# Designing a minibinder against a VOC family protein

The target is a VOC family protein from Actinomycetota, possibly a single domain of it.

Target sequence: MELRIVRHTTRFDAACRFYGDVLGWPVTREWPAGDGQGRGRIFGYGDTARVELIEHTRQAEVSGLFLSVEHPDVATLHDTFAAAGVPILRGLADQPWGHRNLAVHDPTGLEVVFFQPL

Starting binder: GRERSKARLIAEFAEAQVDALFKDDPEAAERYERALRENADDPEAVRRILREMNEDLRERGYEGEYFLVD

Every structure and outcome here is a computed prediction, and none rests on measured binding.

## Helix 1 and its neighbors

Step 1. Binder Ile10 grazes target Ala83 to Gly85, Gln17 meets target Pro87 and hydrogen-bonds to the backbone of His105 and Asp106, and Leu68 rests on target Ala82. Does p.Ile10Thr/p.Gln17Tyr/p.Leu68Gly hurt or help predicted binding?

Result: Neither. Tyr17 covers more target surface, adding Val86 and Pro107, but loses the Asp106 hydrogen bond, and Gly68 gives up Ala82. Gains and losses may cancel. The starting binder remains the working design, which changes only when a variant beats it.

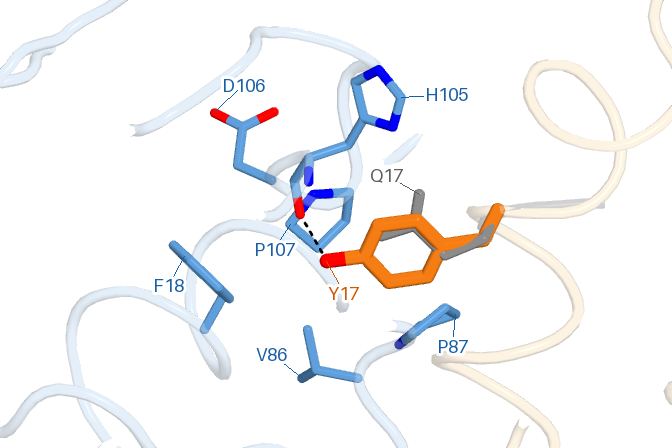
p.Gln17Tyr beside target Pro87 and His105, with the old side chain gray, the new one orange and target residues blue. Throughout, dashed lines are the polar contacts of just the one model drawn; the text follows the consensus of the predictions, so the two can differ.

Step 2. Binder Leu9 lies against target Arg17, while Glu12 forms a salt bridge with that arginine and touches target Ala14. In predicted binding, is p.Leu9Phe/p.Glu12Leu an improvement or a regression over the working design?

Result: A large regression. The binder cannot be placed reliably. Leucine cannot pair with arginine's charge, which may matter, as may the bulk of Phe9.

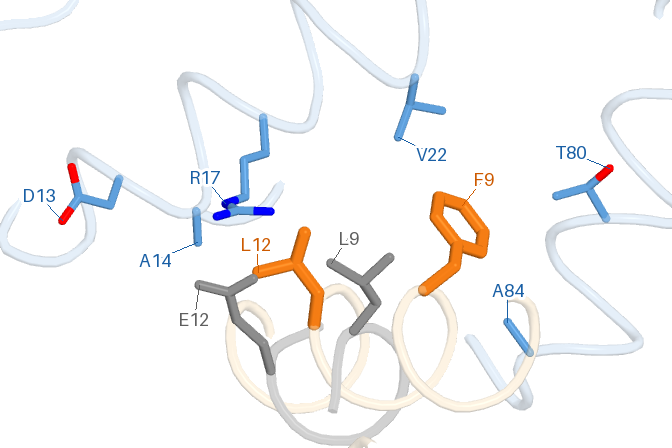
p.Leu9Phe/p.Glu12Leu near target Ala14 and Arg17.

Step 3. Binder Lys6 brushes target Ala83, and Glu33 pairs with target Arg11. Binder Phe13 sits among target Arg17, Phe18, Val22, Ala84, Val86 and Pro107. Is p.Lys6Tyr/p.Phe13Leu/p.Glu33Pro likely to strengthen binding?

Result: No, it probably weakens it greatly. No dependable binding geometry emerges. Proline removes a charge and may disrupt helix 2, though its effect is not isolated.

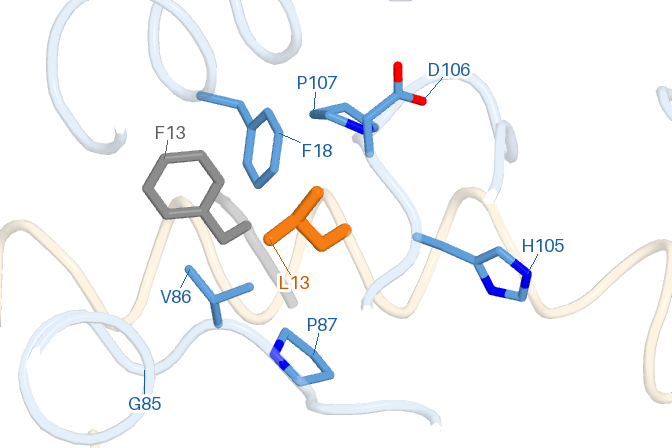
p.Phe13Leu near target Phe18, Val86 and Pro107.

Step 4. Binder Glu12 pairs with target Arg17, and Gln17 bonds to the target backbone. In the loop, binder Glu65 hydrogen-bonds to target His78 and, backbone to backbone, to Ile88. Does p.Glu12Pro/p.Gln17Val/p.Glu65Asn hurt or help predicted binding?

Result: It hurts badly, leaving the modelled complex uncertain. Proline and valine both suit helices poorly, so helix 1 itself may suffer.

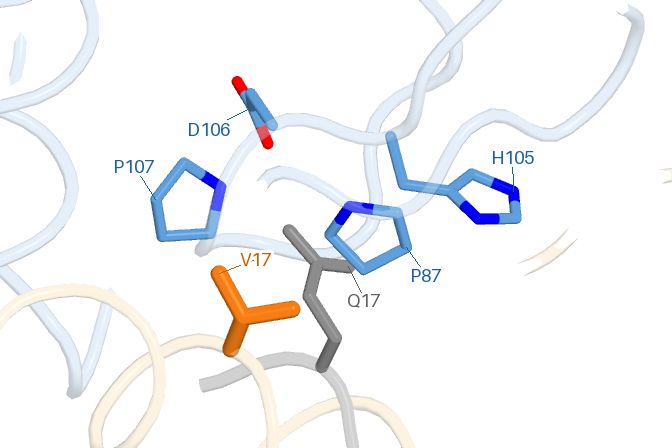
p.Gln17Val beside target Pro87 and His105.

Step 5. Binder Glu15 forms a salt bridge with target Arg11, Gln17 bonds to the backbone of target His105 and Asp106, and Glu63 skims target Leu89. Is p.Glu15Tyr/p.Gln17Leu/p.Glu63Leu a predicted improvement or regression in binding?

Result: A steep regression, with no trustworthy placement. Tyr15 cannot form the salt bridge and leucine's side chain cannot hydrogen-bond, so lost polar anchoring is a plausible cause.

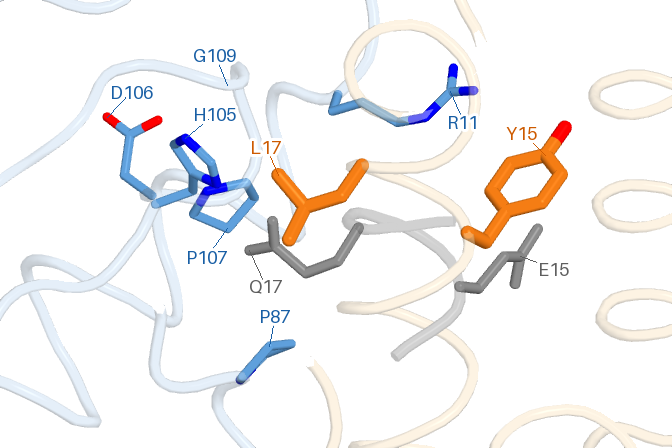
p.Gln17Leu/p.Glu15Tyr near target Arg11 and His105.

Step 6. Binder Glu12 meets target Ala14 and Arg17, and Phe67 leans on target Pro87. Is p.Glu12Tyr/p.Phe67Trp likely to strengthen binding?

Result: No, it probably weakens it sharply, and the binder's position is unresolved. The acid facing target Arg17 is gone again, and the larger rings may crowd the interface.

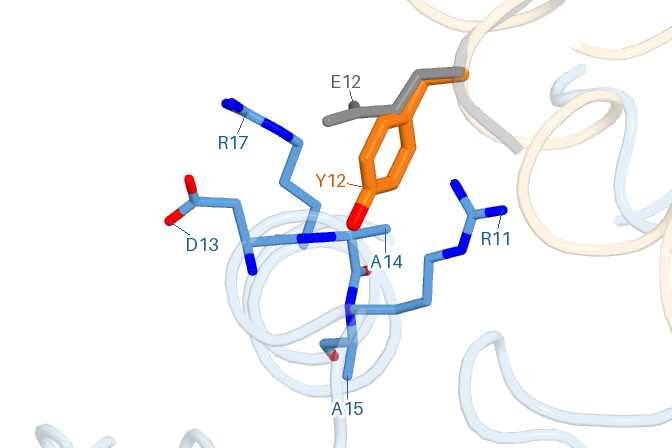
p.Glu12Tyr, overlaid on the working design's pose, near target Ala14 and Arg17.

## The target surface around Val86 and His105

Step 7. Binder Phe13 fills the patch around target Phe18 and Val86, Gln17 meets target Pro87 and His105, and Gly64 grazes target Ile88 and Leu89. Does p.Phe13Leu/p.Gln17Tyr/p.Gly64Asn hurt or help predicted binding?

Result: It helps, and this becomes the working design. Leu13 settles against target Ala14, Ala84 and Val86. Tyr17 spans target Val86, Pro87 and His105 to Pro107, hydrogen-bonding to the His105 backbone, while Asn64 stays peripheral. Binder Asp19 takes over from Glu15 at target Arg11.

Leu13 and Tyr17 each appeared earlier without a gain. The smaller leucine may let the tyrosine seat better, but Asn64 could also contribute.

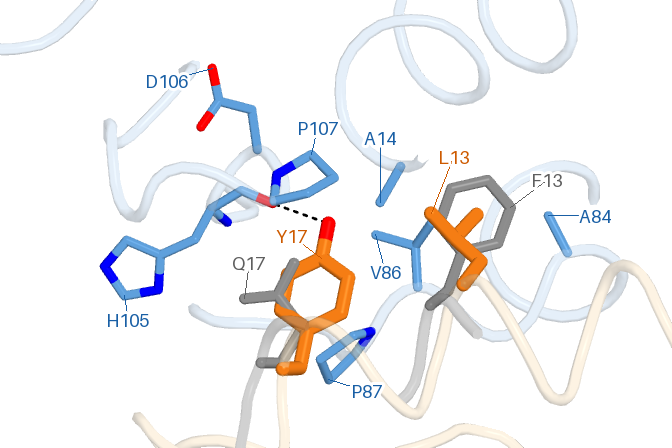
p.Phe13Leu/p.Gln17Tyr against target Ala84, Val86 and His105.

Step 8. Binder Ile10 now rests on target Ala83 and Ala84, and Leu68 on target His78, Ala82 and Ile88. In predicted binding, is p.Ile10Met/p.Leu68Gly an improvement or a regression?

Result: An improvement, and both mutations are kept. Met10 retains the alanines, while Gly68 only brushes target Ala82. Binder Ala14 gains target Gly85 and Glu65 gains target Pro87, although Glu12 loses its salt bridge. A more flexible loop may settle better, but the contacts give no clear explanation.

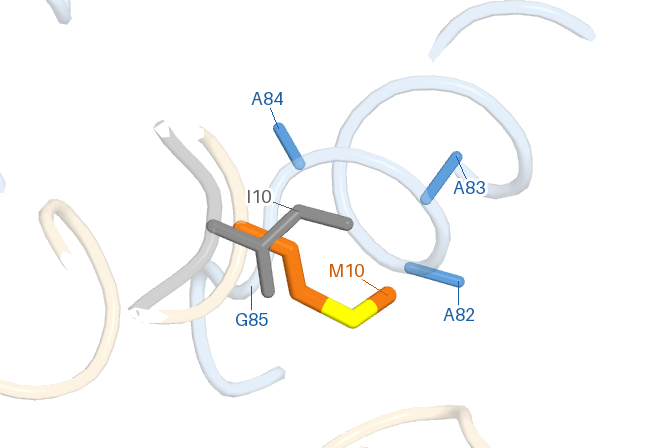
p.Ile10Met beside target Ala83 and Ala84.

Step 9. Binder Tyr17 lies across target Val86, Pro87 and His105 to Pro107, and Asn64 lightly touches target Ile88 and Leu89. Is p.Tyr17Lys/p.Asn64Gln likely to strengthen binding?

Result: No, it probably weakens it severely, and no reliable complex is found. Since Asn64 makes so little contact, the likelier cause is trading a broad ring for a flexible, charged chain on a largely nonpolar surface.

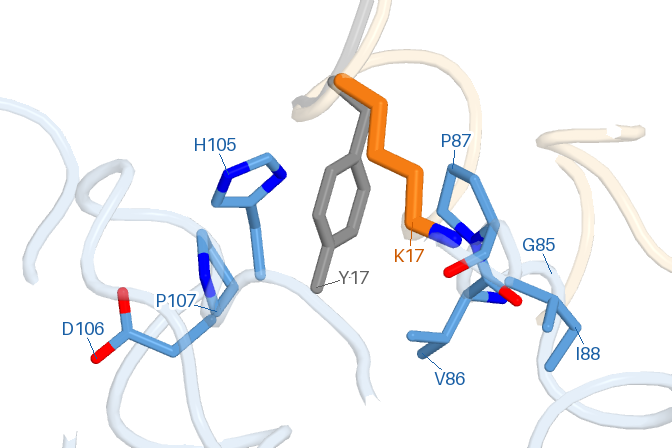
p.Tyr17Lys, overlaid on the working design's pose, near target Pro87 and His105.

## The binder's loop and helix 1 around Pro87

Step 10. Binder Ala14 sits against target Gly85, and Phe67 covers target Gly85 and Pro87. Binder Glu65 touches target Pro87 and Leu89 and hydrogen-bonds to His105. Does p.Ala14Gln/p.Glu65Phe/p.Phe67Gln hurt or help predicted binding?

Result: It hurts greatly. Gln14 makes no lasting contact, Phe65 keeps target Leu89 but loses His105, and Gln67 moves to target Ile88. Binder Leu13 also leaves target Ala84 and Val86, suggesting that helix and loop both shift.

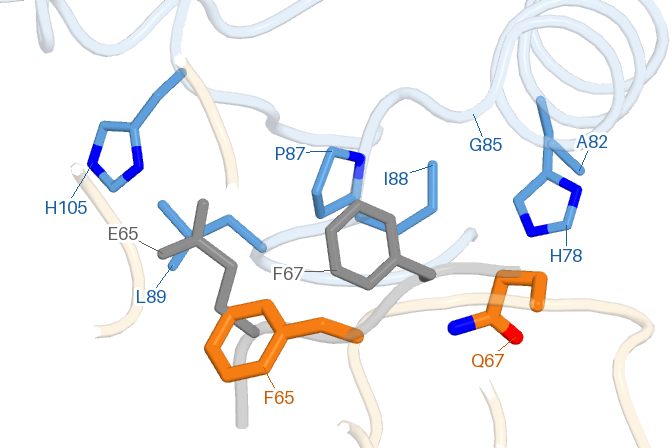
p.Glu65Phe/p.Phe67Gln near target Pro87, Ile88 and Leu89.

Step 11. Binder Tyr17 and Glu65 both hydrogen-bond to target His105, while Glu63 has no stable partner. Is p.Tyr17Leu/p.Glu63Ile/p.Glu65Ser a predicted improvement or regression in binding?

Result: A major regression, with the docking left uncertain. Leucine lacks the hydroxyl and serine is probably too short, so both links to target His105 may be lost.

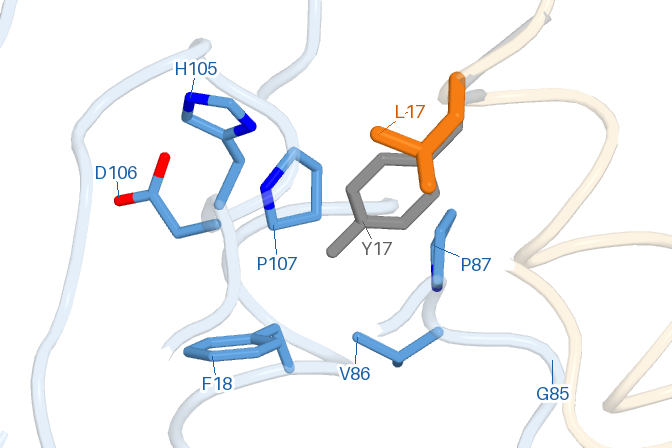
p.Tyr17Leu, overlaid on the working design's pose, near target Val86 and His105.

Step 12. Binder Leu13 contacts target Ala14, Ala84 and Val86, while Tyr17 and Glu65 share target Pro87 and His105. Is p.Leu13Phe/p.Tyr17Gly/p.Glu65Tyr likely to strengthen binding?

Result: No, it probably weakens it greatly. Phe13 regains its original broad patch, but Gly17 only skims target Pro87 and Tyr65 keeps just target Leu89. The extra packing apparently cannot make up for releasing target His105.

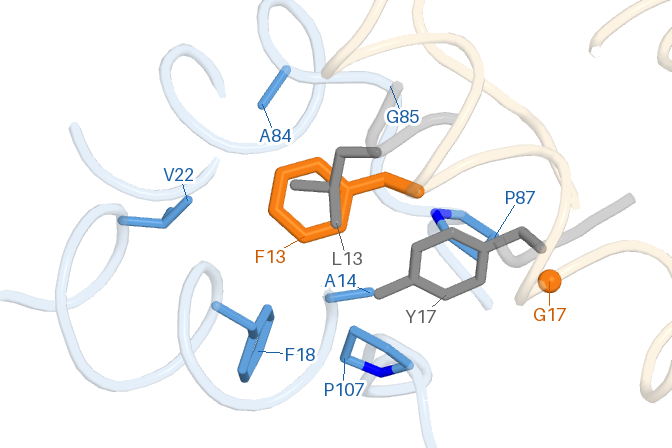
p.Leu13Phe/p.Tyr17Gly near target Phe18, Val22 and Pro87.

Step 13. Binder Met10 rests on target Ala83 and Ala84, Ala14 on target Gly85, and Glu65 bonds to target His105. Does p.Met10Tyr/p.Ala14Leu/p.Glu65Arg hurt or help predicted binding?

Result: It hurts substantially. Tyr10 trades target Ala83 for Val22, Leu14 stays on target Gly85, and Arg65 holds only target Leu89. Binder Leu13 loses target Ala84 and Val86, perhaps because bulkier neighbors displace the helix.

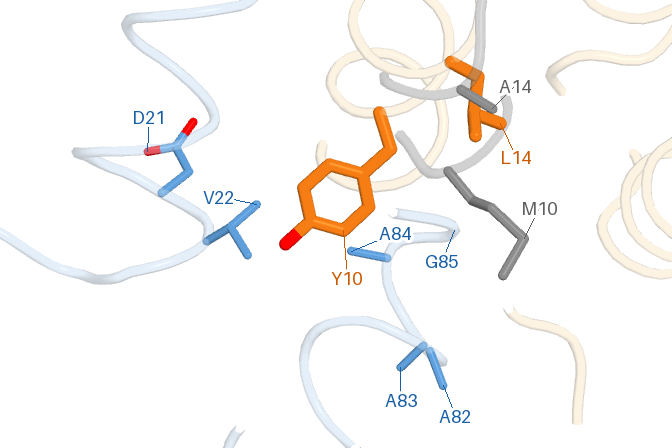
p.Met10Tyr/p.Ala14Leu near target Val22, Ala84 and Gly85.

## The contacts at Ala83 and Arg11

Step 14. Binder Leu9 grazes target Ala84, Met10 lies on target Ala83 and Ala84, and Val18 has no consistent target contact. In predicted binding, is p.Leu9Asn/p.Met10Thr/p.Val18Ile an improvement or a regression?

Result: An improvement, and all three mutations enter the working design. Thr10 hydrogen-bonds to the backbone of target Ala83 while still touching Ala84, and binder Glu12 recovers its salt bridge with target Arg17. Asn9 and Ile18 add no contacts.

A small hydroxyl side chain plausibly suits the exposed backbone near this target helix's end. Thr10 is not isolated, however, and it made no such bond in step 1.

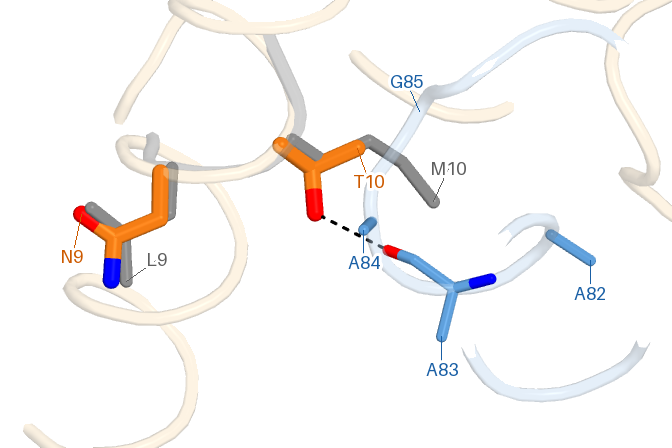
p.Met10Thr/p.Leu9Asn beside target Ala83 and Ala84.

Step 15. Binder Asn9 brushes target Ala84, Asp19 pairs with target Arg11, and Glu65 bonds to target His105. Is p.Asn9Leu/p.Asp19Asn/p.Glu65Asp likely to strengthen binding?

Result: No, it probably weakens it greatly, and the pose becomes unreliable. Earlier working designs tolerated Leu9, so suspicion falls on the charge lost at 19 or the shorter reach at 65.

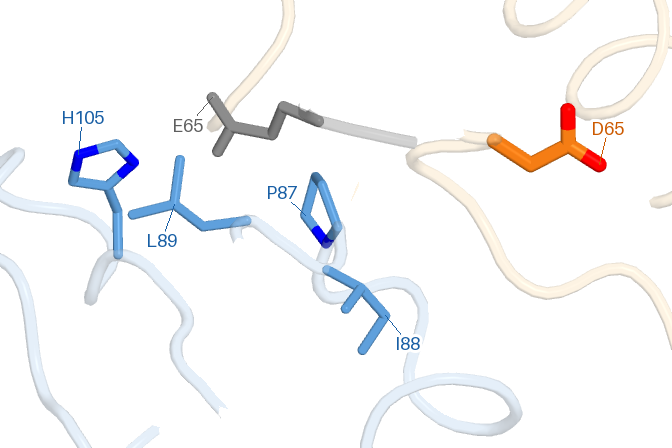
p.Glu65Asp, overlaid on the working design's pose, near target Leu89 and His105.

## The Ile88 backbone and the flanking helix contacts

Step 16. Binder Thr10 bonds to target Ala83, and Glu65 to target His105. Binder Tyr66 lies against target Ile88, with a hydrogen bond between their backbones. Does p.Thr10Asn/p.Glu65Leu/p.Tyr66Ile hurt or help predicted binding?

Result: It hurts heavily, and no credible arrangement is found. Leu65 cannot bond to target His105 through its side chain, and the other changes may disturb the backbone contacts.

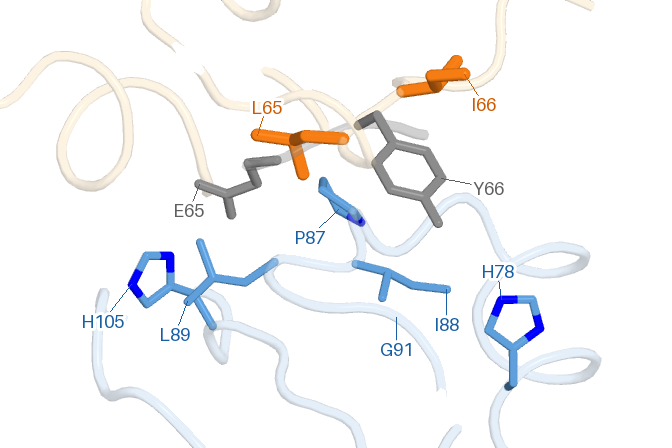
p.Glu65Leu/p.Tyr66Ile near target Ile88 and His105.

Step 17. Binder Ala16 skims target Arg11, Ala14 and Pro107, Tyr66 pairs with target Ile88, and Phe67 covers target Gly85 and Pro87. Is p.Ala16Ser/p.Tyr66Phe/p.Phe67Ile a predicted improvement or regression in binding?

Result: A large regression. Ser16 gains a backbone hydrogen bond to target Arg11, but the loop appears to slip by one residue. Phe66 takes over target Gly85 and Pro87, and Ile67 moves to target His78, Ala82 and Ile88. Binder Glu65, though unmutated, abandons target His105 for the Ile88 backbone, which may explain the loss. The Glu12 salt bridge also disappears.

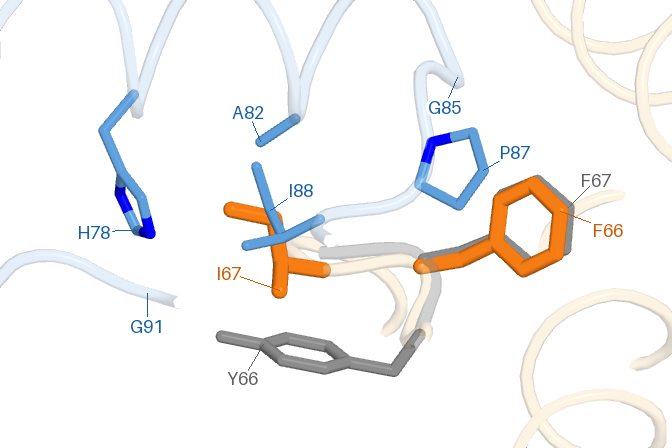
p.Tyr66Phe/p.Phe67Ile near target His78, Pro87 and Ile88.

Step 18. Binder Ala16 grazes target Arg11, while Glu65 and Tyr66 hold target His105 and Ile88, respectively. Is p.Ala16Gln/p.Glu65Leu/p.Tyr66Gln likely to strengthen binding?

Result: No, it probably weakens it drastically, with no secure placement. As in step 16, the loop loses both its acid and a ring, which may loosen its hold.

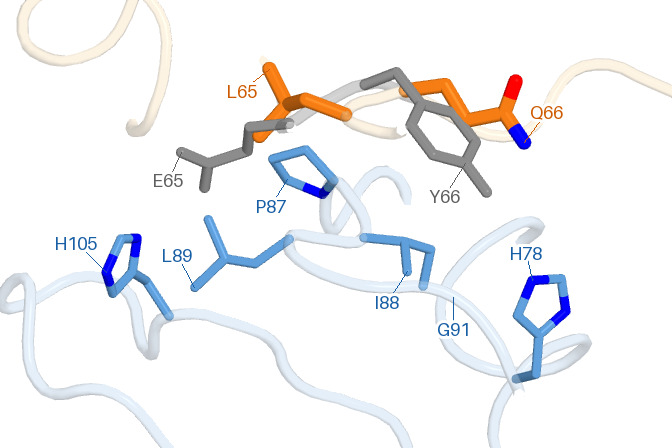
p.Glu65Leu/p.Tyr66Gln near target Ile88, Leu89 and His105.

Step 19. Binder Thr10 bonds to target Ala83, Glu12 pairs with target Arg17, and Leu21 brushes target Pro87. Does p.Thr10Asn/p.Glu12Asp/p.Leu21Phe hurt or help predicted binding?

Result: It hurts greatly, leaving the binding mode undetermined. Aspartate keeps the charge but has less reach, and both it and asparagine favor helices only weakly. The bulk of Phe21 may also contribute.

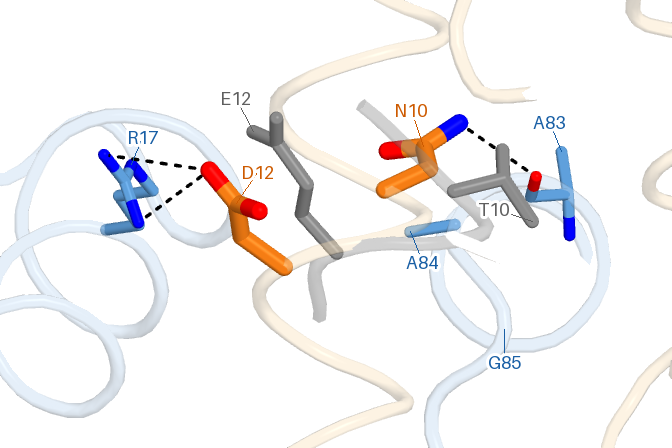
p.Thr10Asn/p.Glu12Asp near target Arg17 and Ala83.

## What this target wants from a binder

The best design comes from step 14 and carries p.Leu9Asn/p.Ile10Thr/p.Phe13Leu/p.Gln17Tyr/p.Val18Ile/p.Gly64Asn/p.Leu68Gly. It is predicted to bind far better than the starting binder, with a confidently modelled interface.

Final binder: GRERSKARNTAELAEAYIDALFKDDPEAAERYERALRENADDPEAVRRILREMNEDLRERGYENEYFGVD

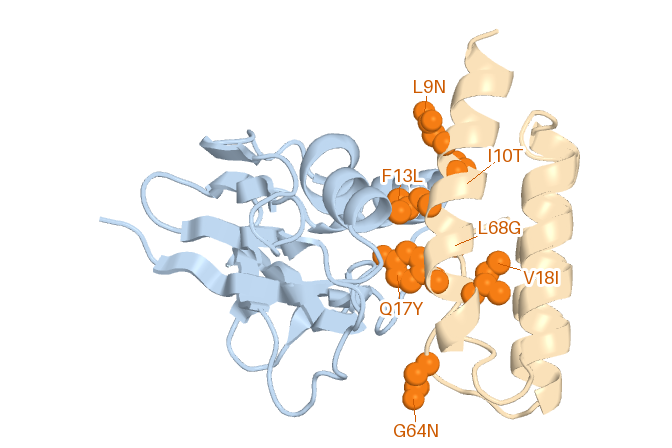
The final complex, with the target pale blue, the binder pale orange and side chains that differ from the start as orange spheres.

On binder helix 1, the predictions favor a compact nonpolar face: Leu13 against target Ala14, Ala84 and Val86, and a small Ala14 against target Gly85. Binder Tyr17 supplies a ring for the target's Pro87 and Pro107 surface and a hydrogen bond to the His105 backbone. Polar residues flank this face, with Thr10 at the target's Ala83 backbone and the acids Glu12 and Asp19 at target Arg17 and Arg11.

In the binder's loop, they favor a long acid, Glu65, reaching target His105, followed by aromatic Tyr66 along target Ile88 and Phe67 over target Gly85 and Pro87. Position 68 needs no side chain.

The predictions disfavor replacing binder Glu12 or Glu65, even with aspartate, putting aliphatic residues, lysine or glycine at 17, enlarging 14, adding proline to the helices and shifting the loop's register. Every step changes several residues, so these preferences are inferences from combinations, firmest where the same pattern recurs.